An arginine on one helix of the sulfate transporter/antisigma-factor antagonist STAS from Gordonia bronchialis offered a binder both a positive charge and a long hydrocarbon stem. Around it lay small helical residues and loops bearing acidic side chains. A helical minibinder of 70 residues was edited against this site, each round starting from the best design so far, called the template. All structures and outcomes were computed, and however plausible, none was measured.

Target sequence: MTASKPYCLQRFSGEIDMRNTIDFAAVLDRILVEPHDRIVIDMTCVDFAGTSALTVLTQFCAAATESSTRVVVACGRAVARPIEACGLGPIETYDSVDAAIRAISTP

Starting binder: MSEELKKLIRNFKRFLEELLDSLGSEYSDEIRDKLYEFLDEHEENVENDDELDEFALKVAEKFNDFVKSR

Backbone model:
Amino acid sequence: MTASKPYCLQRFSGEIDMRNTIDFAAVLDRILVEPHDRIVIDMTCVDFAGTSALTVLTQFCAAATESSTRVVVACGRAVARPIEACGLGPIETYDSVDAAIRAISTP
Amino acid sequence: MSEELKKLIRNFKRFLEELLDSLGSEYSDEIRDKLYEFLDEHEENVENDDELDEFALKVAEKFNDFVKSR
């Protein structure tokens, strides 16, 4: 990692359910141990996220906020719909990676 | 109903099943039955993503109502 990089980008794809939520959480935990001011989580290629996965994501966003790290999530409706319907959060979501990057790059 | 929309509905039902499983089997069976009765009555009215979003909100409200009524 270089000191001049404006954000950390982490991509996920496919399905995140009880079979692999532990692996998903481990990746997110590794991101938090590094000194990042800004993180983009790209889930636009995730076509299913279960309850356990979204709980982990919510916890990750809360932990980042406690460390004064801004997290934005780029995702499609497969991830956004359960978040909105169940009132999960706060999670800052965008419908494309470009929109998420623009948001995290703006003061 | 399009095949893409059918897949989205199927995946939302899959999400609901995972949520129901977290409640424990005795508690979740009654709620599952009532929730699927509601789904069967209203799923056919969903014709696009916006209506699916509204449907998801209604289902989440019903889920909470059924849980609270126990």
């Amino acid at each position: 990692m270089t000191a001049s990089k404006p954000y950390c980008l982490q991509r996920f794809s496919g399905e995140i359910d009880m079979r692999n939520t532990i692996d998903f959480a481990a990746v997110l935990d590794r991101i938090l141990v590094e000194p990042h001011d800004r993180i983009v989580i790209d889930m636009t290629c995730v076509d299913f996220a279960g309850t356990s996965a979204l709980t982990v994501l919510t916890q990750f966003c809360a932990a980042a906020t406690e460390s004064s790290t801004r997290v934005v999530v780029a995702c499609g409706r497969a991830v956004a719909r359960p978040i909105e319907a169940c009132g999960l959060g706060p999670i800052e979501t965008y419908d494309s990676v470009d929109a998420a990057i623009r948001a995290i790059s703006t003061p | 109903m399009s095949e893409e929309l059918k897949k989205l509905i199927r995946n939302f039902k899959r999400f609901l099943e995972e949520l129901l499983d977290s409640l424990g089997s005795e508690y979740s069976d009654e709620i599952r039955d009532k929730l699927y009765e509601f789904l069967d009555e209203h799923e056919e009215n969903v014709e696009n993503d916006d209506e699916l979003d509204e449907f998801a909100l209604k289902v989440a409200e019903k889920f909470n109502d059924f849980v609270k009524s126990r």

The binder met the target through its first and third helices. On the third, Asp49 and Asp53 formed salt bridges with that arginine, Arg81, and Asp53 also paired with the target's Arg77.

The first round made the swaps Phe15→Tyr + Leu52→Val. Phe15, on the binder's first helix, nestled among the target's Gly50, Thr51, Leu54, Pro82 and Cys86, while Leu52, on the third, leaned on Arg81. With both swaps in the binder, predicted affinity fell, and no reliable pose emerged. A hydroxyl may have suited the largely nonpolar pocket poorly, or valine may have been too short; the two effects could not be separated.

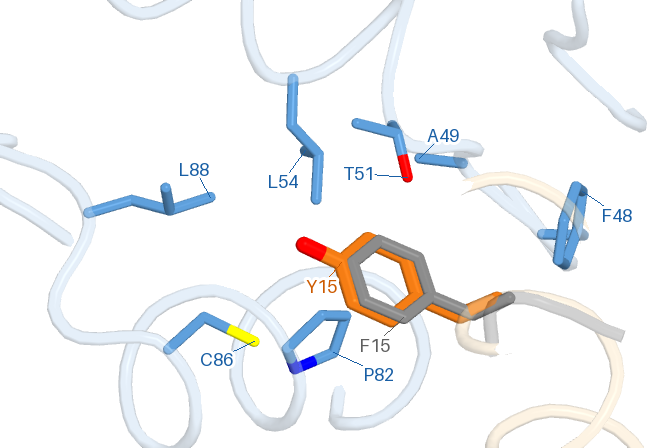
Phe15→Tyr among the target's Thr51, Leu54, Pro82 and Cys86, with the old side chain gray, the new one orange and target residues blue. The close-ups each come from a single predicted structure, whose polar contacts are dashed; the discussion ignores those that don't recur across predictions.

Round two tried Asn11→Thr + Leu57→Ile. On the first helix, Asn11 had hydrogen-bonded to the target's Asp47 backbone and touched Phe48; on the third, Leu57 had rested against Ala85. Engineered into the template, the pair tightened modelled binding and was carried forward. Thr11 now lay against the target's Ala78, and Ile57 kept the Ala85 contact. Threonine's methyl group plausibly suited an alanine neighbor, though neither swap could claim the gain alone.

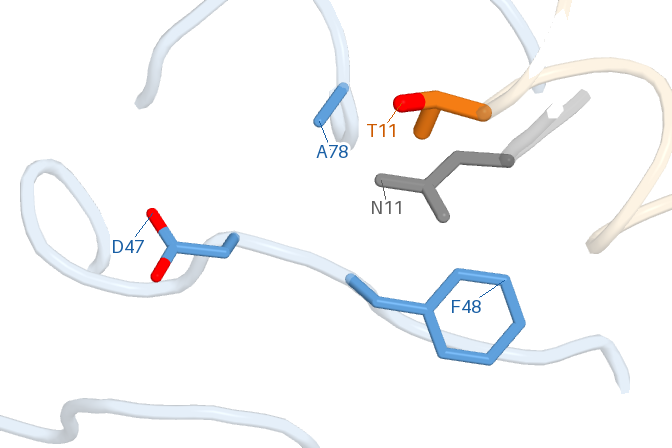
Asn11→Thr beside the target's Asp47, Phe48 and Ala78.

Next, Ile57→Asn replaced the side chain resting on the target's Ala85. The computed verdict was unfavorable, and the binder's placement became uncertain. A short, polar amide was probably poor cover for alanine's methyl group.

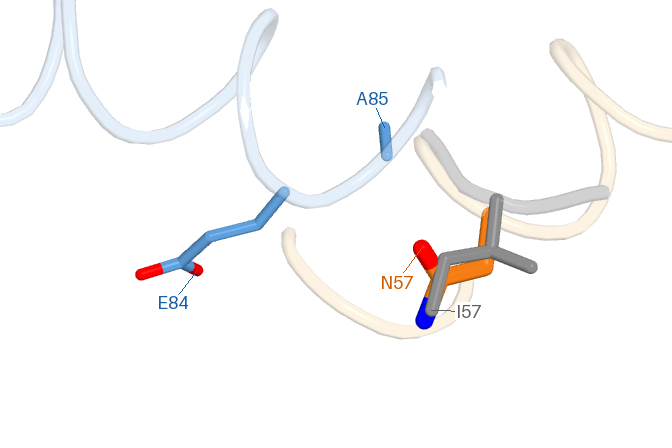
Ile57→Asn near the target's Glu84 and Ala85.

Round four made the swap Arg14→Met on the first helix, where the arginine formed salt bridges with the target's loop residues Glu15 and Asp17 and lay against Phe48. Compared with the template, the variant was predicted to bind far worse and had no dependable pose. Methionine offered a long nonpolar chain but presumably left the acids without a partner.

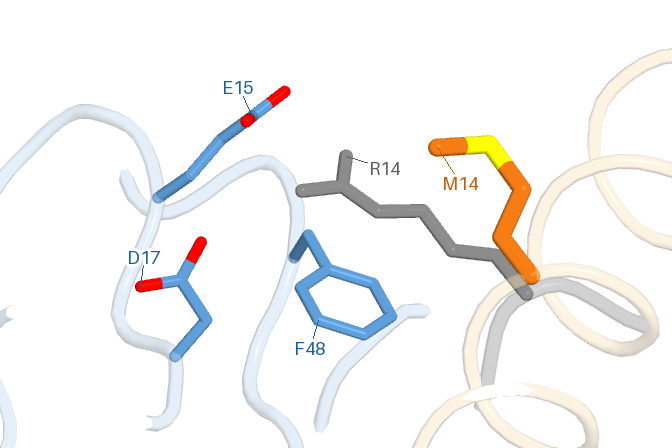
Arg14→Met laid onto the earlier design's pose, with the target's Glu15, Asp17 and Phe48.

One helical turn along came Glu18→Lys. The binder's glutamate had touched the target's Met18 and Gly50 and hydrogen-bonded to the backbone of Thr51 and Ser52. Expected affinity after the swap was greatly reduced, with no credible arrangement of the complex. Backbone NH groups at the start of a helix favor a hydrogen-bond acceptor, a role that a long, positive lysine could hardly have filled.

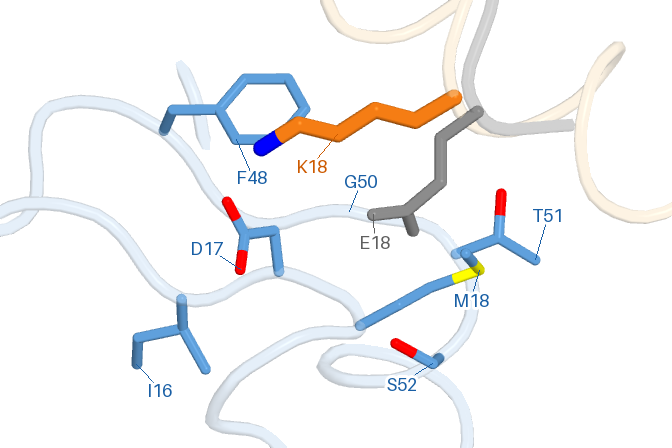
Glu18→Lys laid onto the earlier design's pose, near the target's Met18, Gly50, Thr51 and Ser52.

Round six introduced Phe12→His, altering a first-helix ring that lay against the target's Arg81 in the template. This likely made a far looser binder, one that could not be placed with confidence. The smaller, more polar ring may have covered the arginine less well.

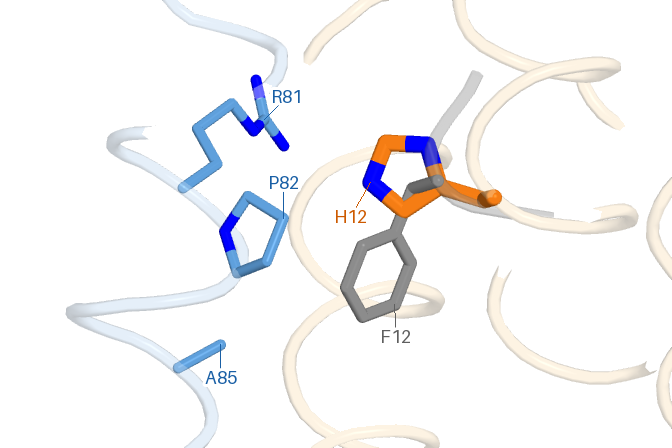
Phe12→His beside the target's Arg81, Pro82 and Ala85.

Phe12→Leu + Leu52→His then changed two binder residues that both touched the target's Arg81. When the pair went in, predicted affinity dropped steeply and the pose was unresolved. Together with the previous round, this suggested that position 12 needed a large, nonpolar aromatic ring, although His52 could equally have caused the loss.

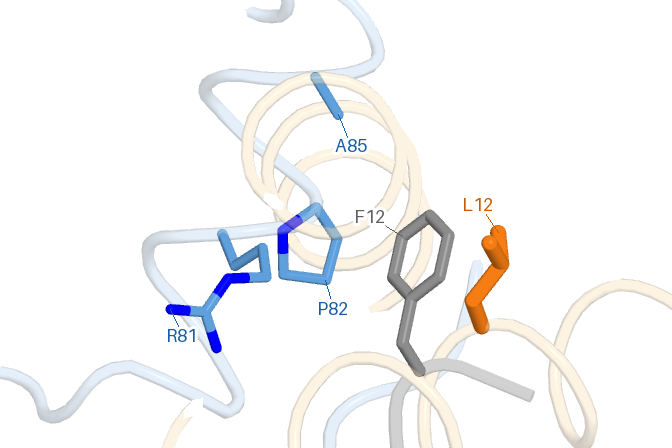
Phe12→Leu laid onto the earlier design's pose, with the target's Arg81, Pro82 and Ala85.

Round eight combined Arg14→Met + Ala56→Ile. Arg14 bridged to the target's Glu15 and Asp17, and Ala56, on the third helix, sat against Arg81. Built into the template, the swaps greatly loosened modelled binding and left no trustworthy pose. Since Met14 alone had already cost heavily, little could be learned about Ile56 except that it offered no rescue.

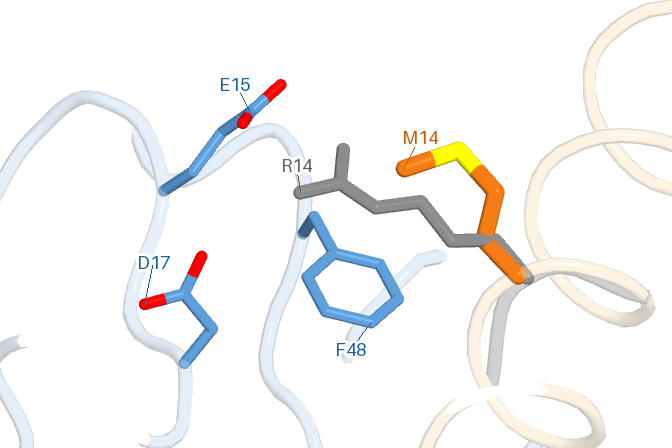
Arg14→Met laid onto the earlier design's pose, beside the target's Glu15, Asp17 and Phe48.

With Ile57→Glu, an acid took the place of the binder's hydrocarbon contact with Ala85. The predicted effect on binding was unfavorable. Glu57 only grazed the alanine, and its negative charge may also have been unwelcome near the target's Glu84.

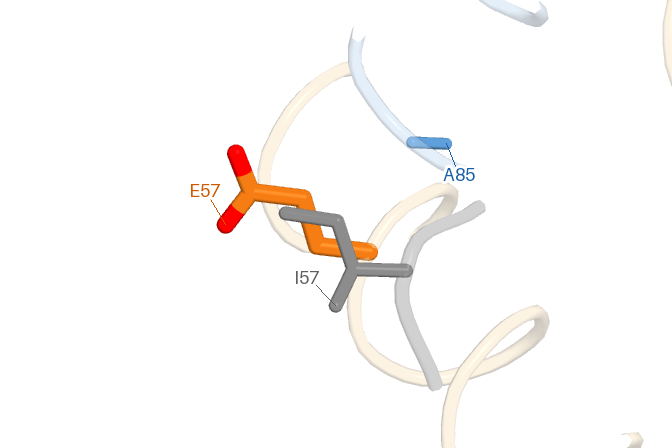
Ile57→Glu next to the target's Ala85.

Round ten tried Glu18→Ser, at the binder position that touched Met18 and Gly50 and bonded to the backbone of Thr51 and Ser52. Against the template, the variant was computed to be far better, and it became the new template. Ser18 gave up Met18 and Ser52 but kept Gly50 and the Thr51 backbone bond, and added a hydrogen bond to the Thr51 side chain. A small hydroxyl, able to both donate and accept, apparently fitted this spot better than either long, charged residue.

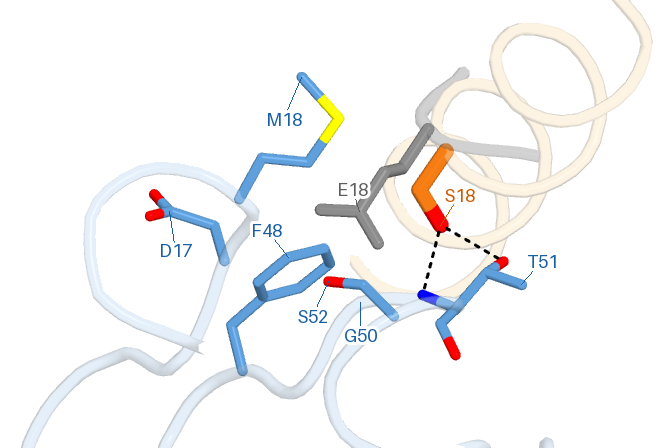
Glu18→Ser near the target's Met18, Gly50, Thr51 and Ser52.

Arg14→Lys + Leu19→Phe followed, both on the first helix. Arg14 held the target's Glu15 and Asp17, while Leu19 hydrogen-bonded through its backbone to Thr51. Predicted affinity was much reduced, and no pose could be trusted. Lysine kept the charge but lacked arginine's broad, flat head, which may have been needed to span the acids; the bulkier Phe19 was another possible cause.

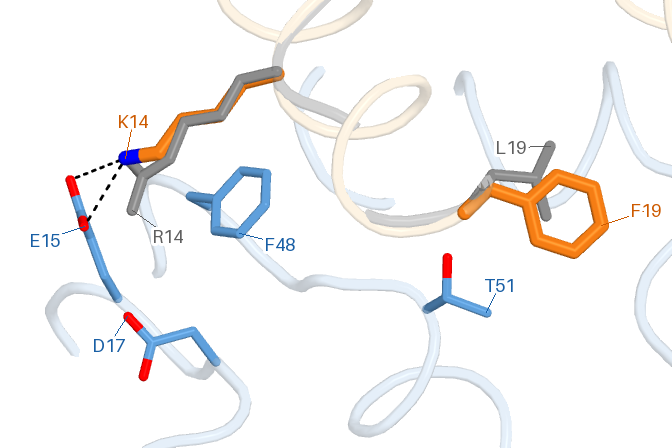
Arg14→Lys + Leu19→Phe with the target's Glu15, Asp17, Phe48 and Thr51.

Round twelve put Ile57→Lys opposite the target's Ala85, which the isoleucine had covered. The result was likely neither a tighter nor a looser binder, and the template stood. Lys57 merely brushed Ala85, and the binder's Ser18 lost touch with Gly50. Lysine's long stem and a charge complementary to nearby Glu84 might explain why it fared better than asparagine or glutamate, though no salt bridge appeared.

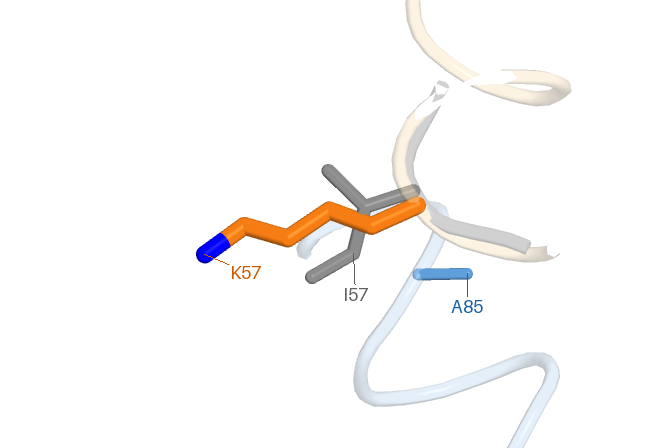
Ile57→Lys next to the target's Ala85.

Leu8→Ser changed a first-helix residue that had only glancing contact with the target's Arg81. With serine in place, predicted affinity rose, and the swap was kept. Ser8 made equally slight contact, so the interface did not explain the gain.

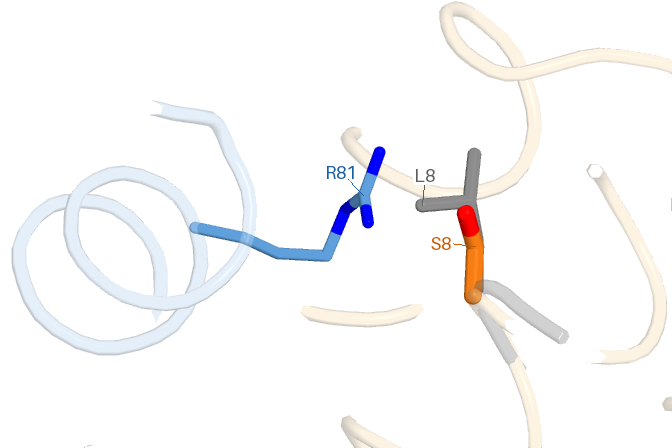
Leu8→Ser near the target's Arg81.

Round fourteen tested Ala60→Ile on the third helix, where the alanine touched the target's Ala85 and Cys86. Introduced into the template, it preserved modelled binding and was not adopted. Ile60 met the same residues, while the binder's Arg14 came close to the like-charged Arg19 of the target. There seemed to be room for extra bulk but no reward for it.

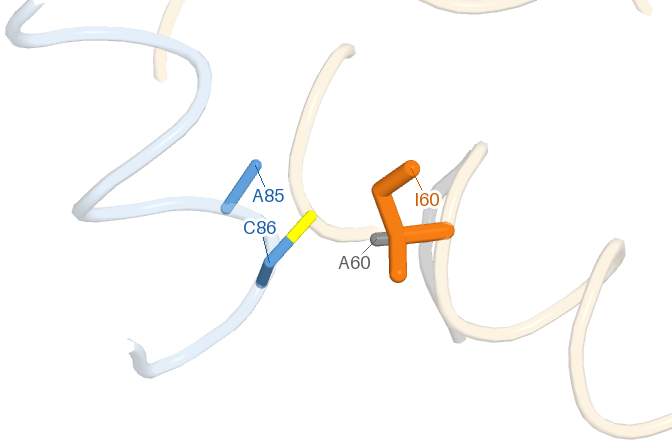
Ala60→Ile against the target's Ala85 and Cys86.

Ser28→Ala + Ser69→Ala altered the binder's second and third helices at positions with no lasting target contact. The computed verdict was neutral, and the serines stayed. Neither alanine engaged the target, which probably accounted for the indifference.

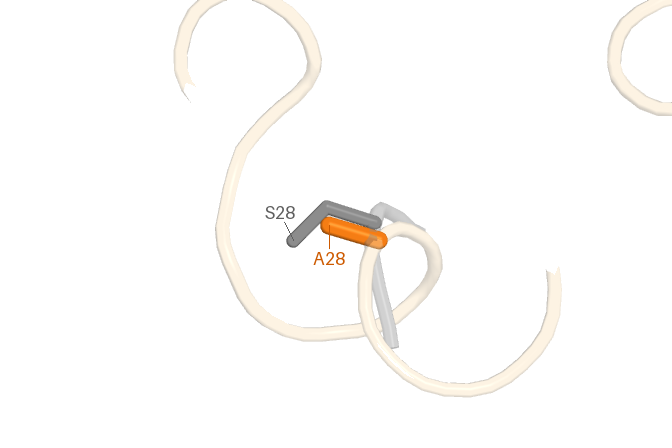
Ser28→Ala, with no target residue close enough to be drawn.

Round sixteen made the swap Ala60→Lys, again facing the target's Ala85 and Cys86. Predicted binding was about equivalent to that of the template, which was retained. Lys60 kept both contacts, the binder's Asp49 gained a salt bridge with Arg77, and Ile57 shifted from Ala85 to Glu84. Tolerance of both isoleucine and lysine suggested a partly exposed position at the rim.

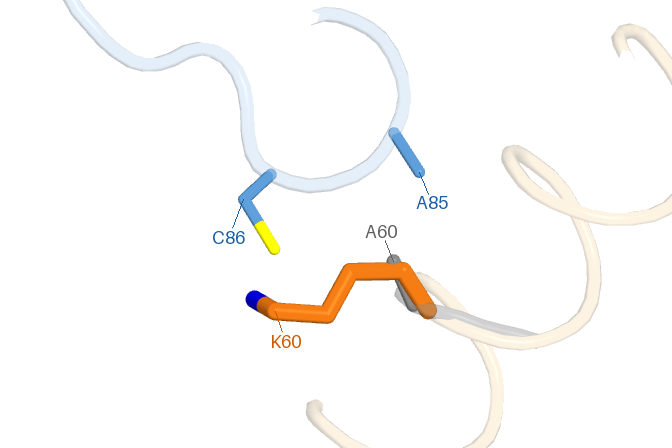
Ala60→Lys against the target's Ala85 and Cys86.

Arg14→Leu placed a branched hydrocarbon where the binder's arginine met Glu15, Asp17 and Phe48. Expected affinity was sharply reduced, and no convincing pose was found. As with methionine, a nonpolar side chain apparently could not make up for the salt bridges.

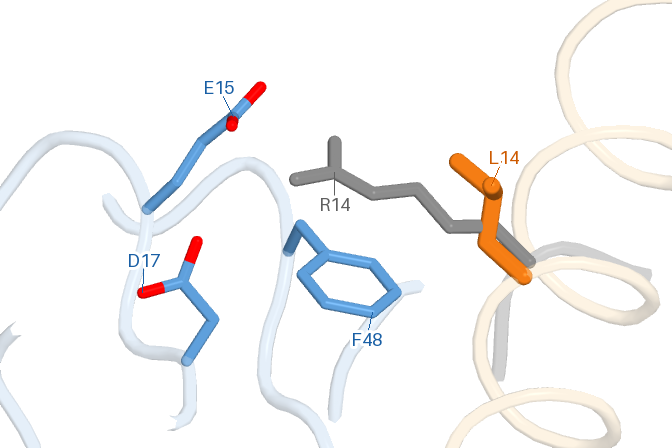
Arg14→Leu laid onto the earlier design's pose, with the target's Glu15, Asp17 and Phe48.

Round eighteen tried Thr11→His, where the binder's threonine rested on the target's Ala78. This likely made a looser binder than the template. His11 lost Ala78 and only skimmed Asp47 and Phe48, while the binder's Phe12 gained contact with Ala85. The ring may have been too bulky to settle where threonine had.

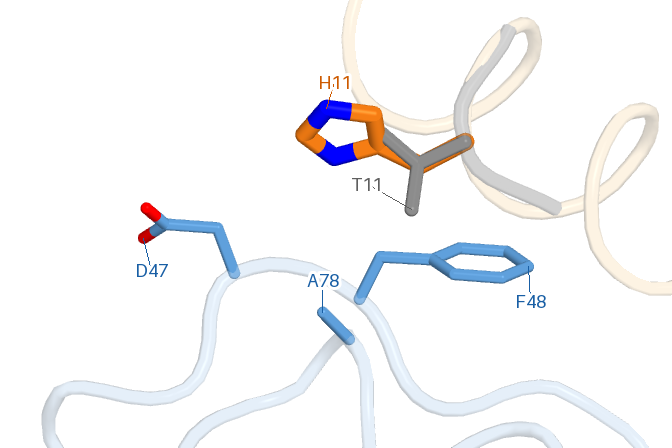
Thr11→His among the target's Asp47, Phe48 and Ala78.

The best design overall was the one from round thirteen, carrying Leu8→Ser + Asn11→Thr + Glu18→Ser + Leu57→Ile. It was predicted to bind far better than the starting binder, with a confidently modelled interface.

Final binder: MSEELKKSIRTFKRFLESLLDSLGSEYSDEIRDKLYEFLDEHEENVENDDELDEFAIKVAEKFNDFVKSR

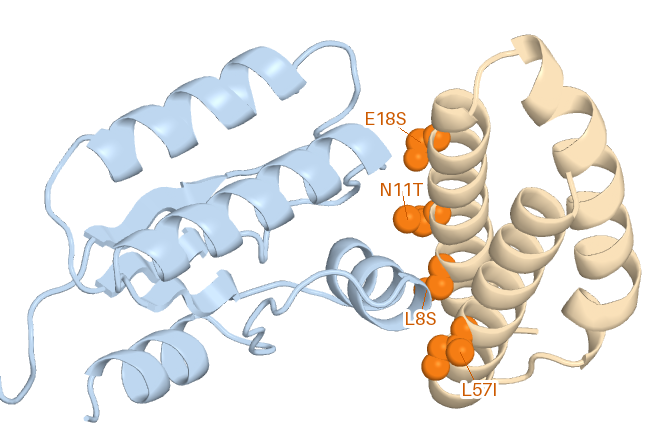
The final complex, with the target pale blue, the binder pale orange and the side chains that differ from the start as orange spheres.

For this target, the predictions favored a first helix with arginine at position 14 facing Glu15 and Asp17, a small hydroxyl at 18 bonding to Thr51, and phenylalanine at 12 against Arg81. They also favored a compact threonine at 11 beside Ala78 and, for unclear reasons, serine over leucine at 8. Phe15 filled the pocket around Leu54, Pro82 and Cys86, though it was only varied alongside another swap.

On the third helix, Leu52 and Ala56 flanked the target's Arg81, and Asp49 and Asp53 supplied salt bridges to the arginines, but none was tested singly. Position 57 did well with isoleucine or lysine, and position 60 accepted alanine, isoleucine or lysine. The predictions argued against nonpolar residues at 14, long charged ones at 18, histidine at 11 or 12, and asparagine or glutamate at 57.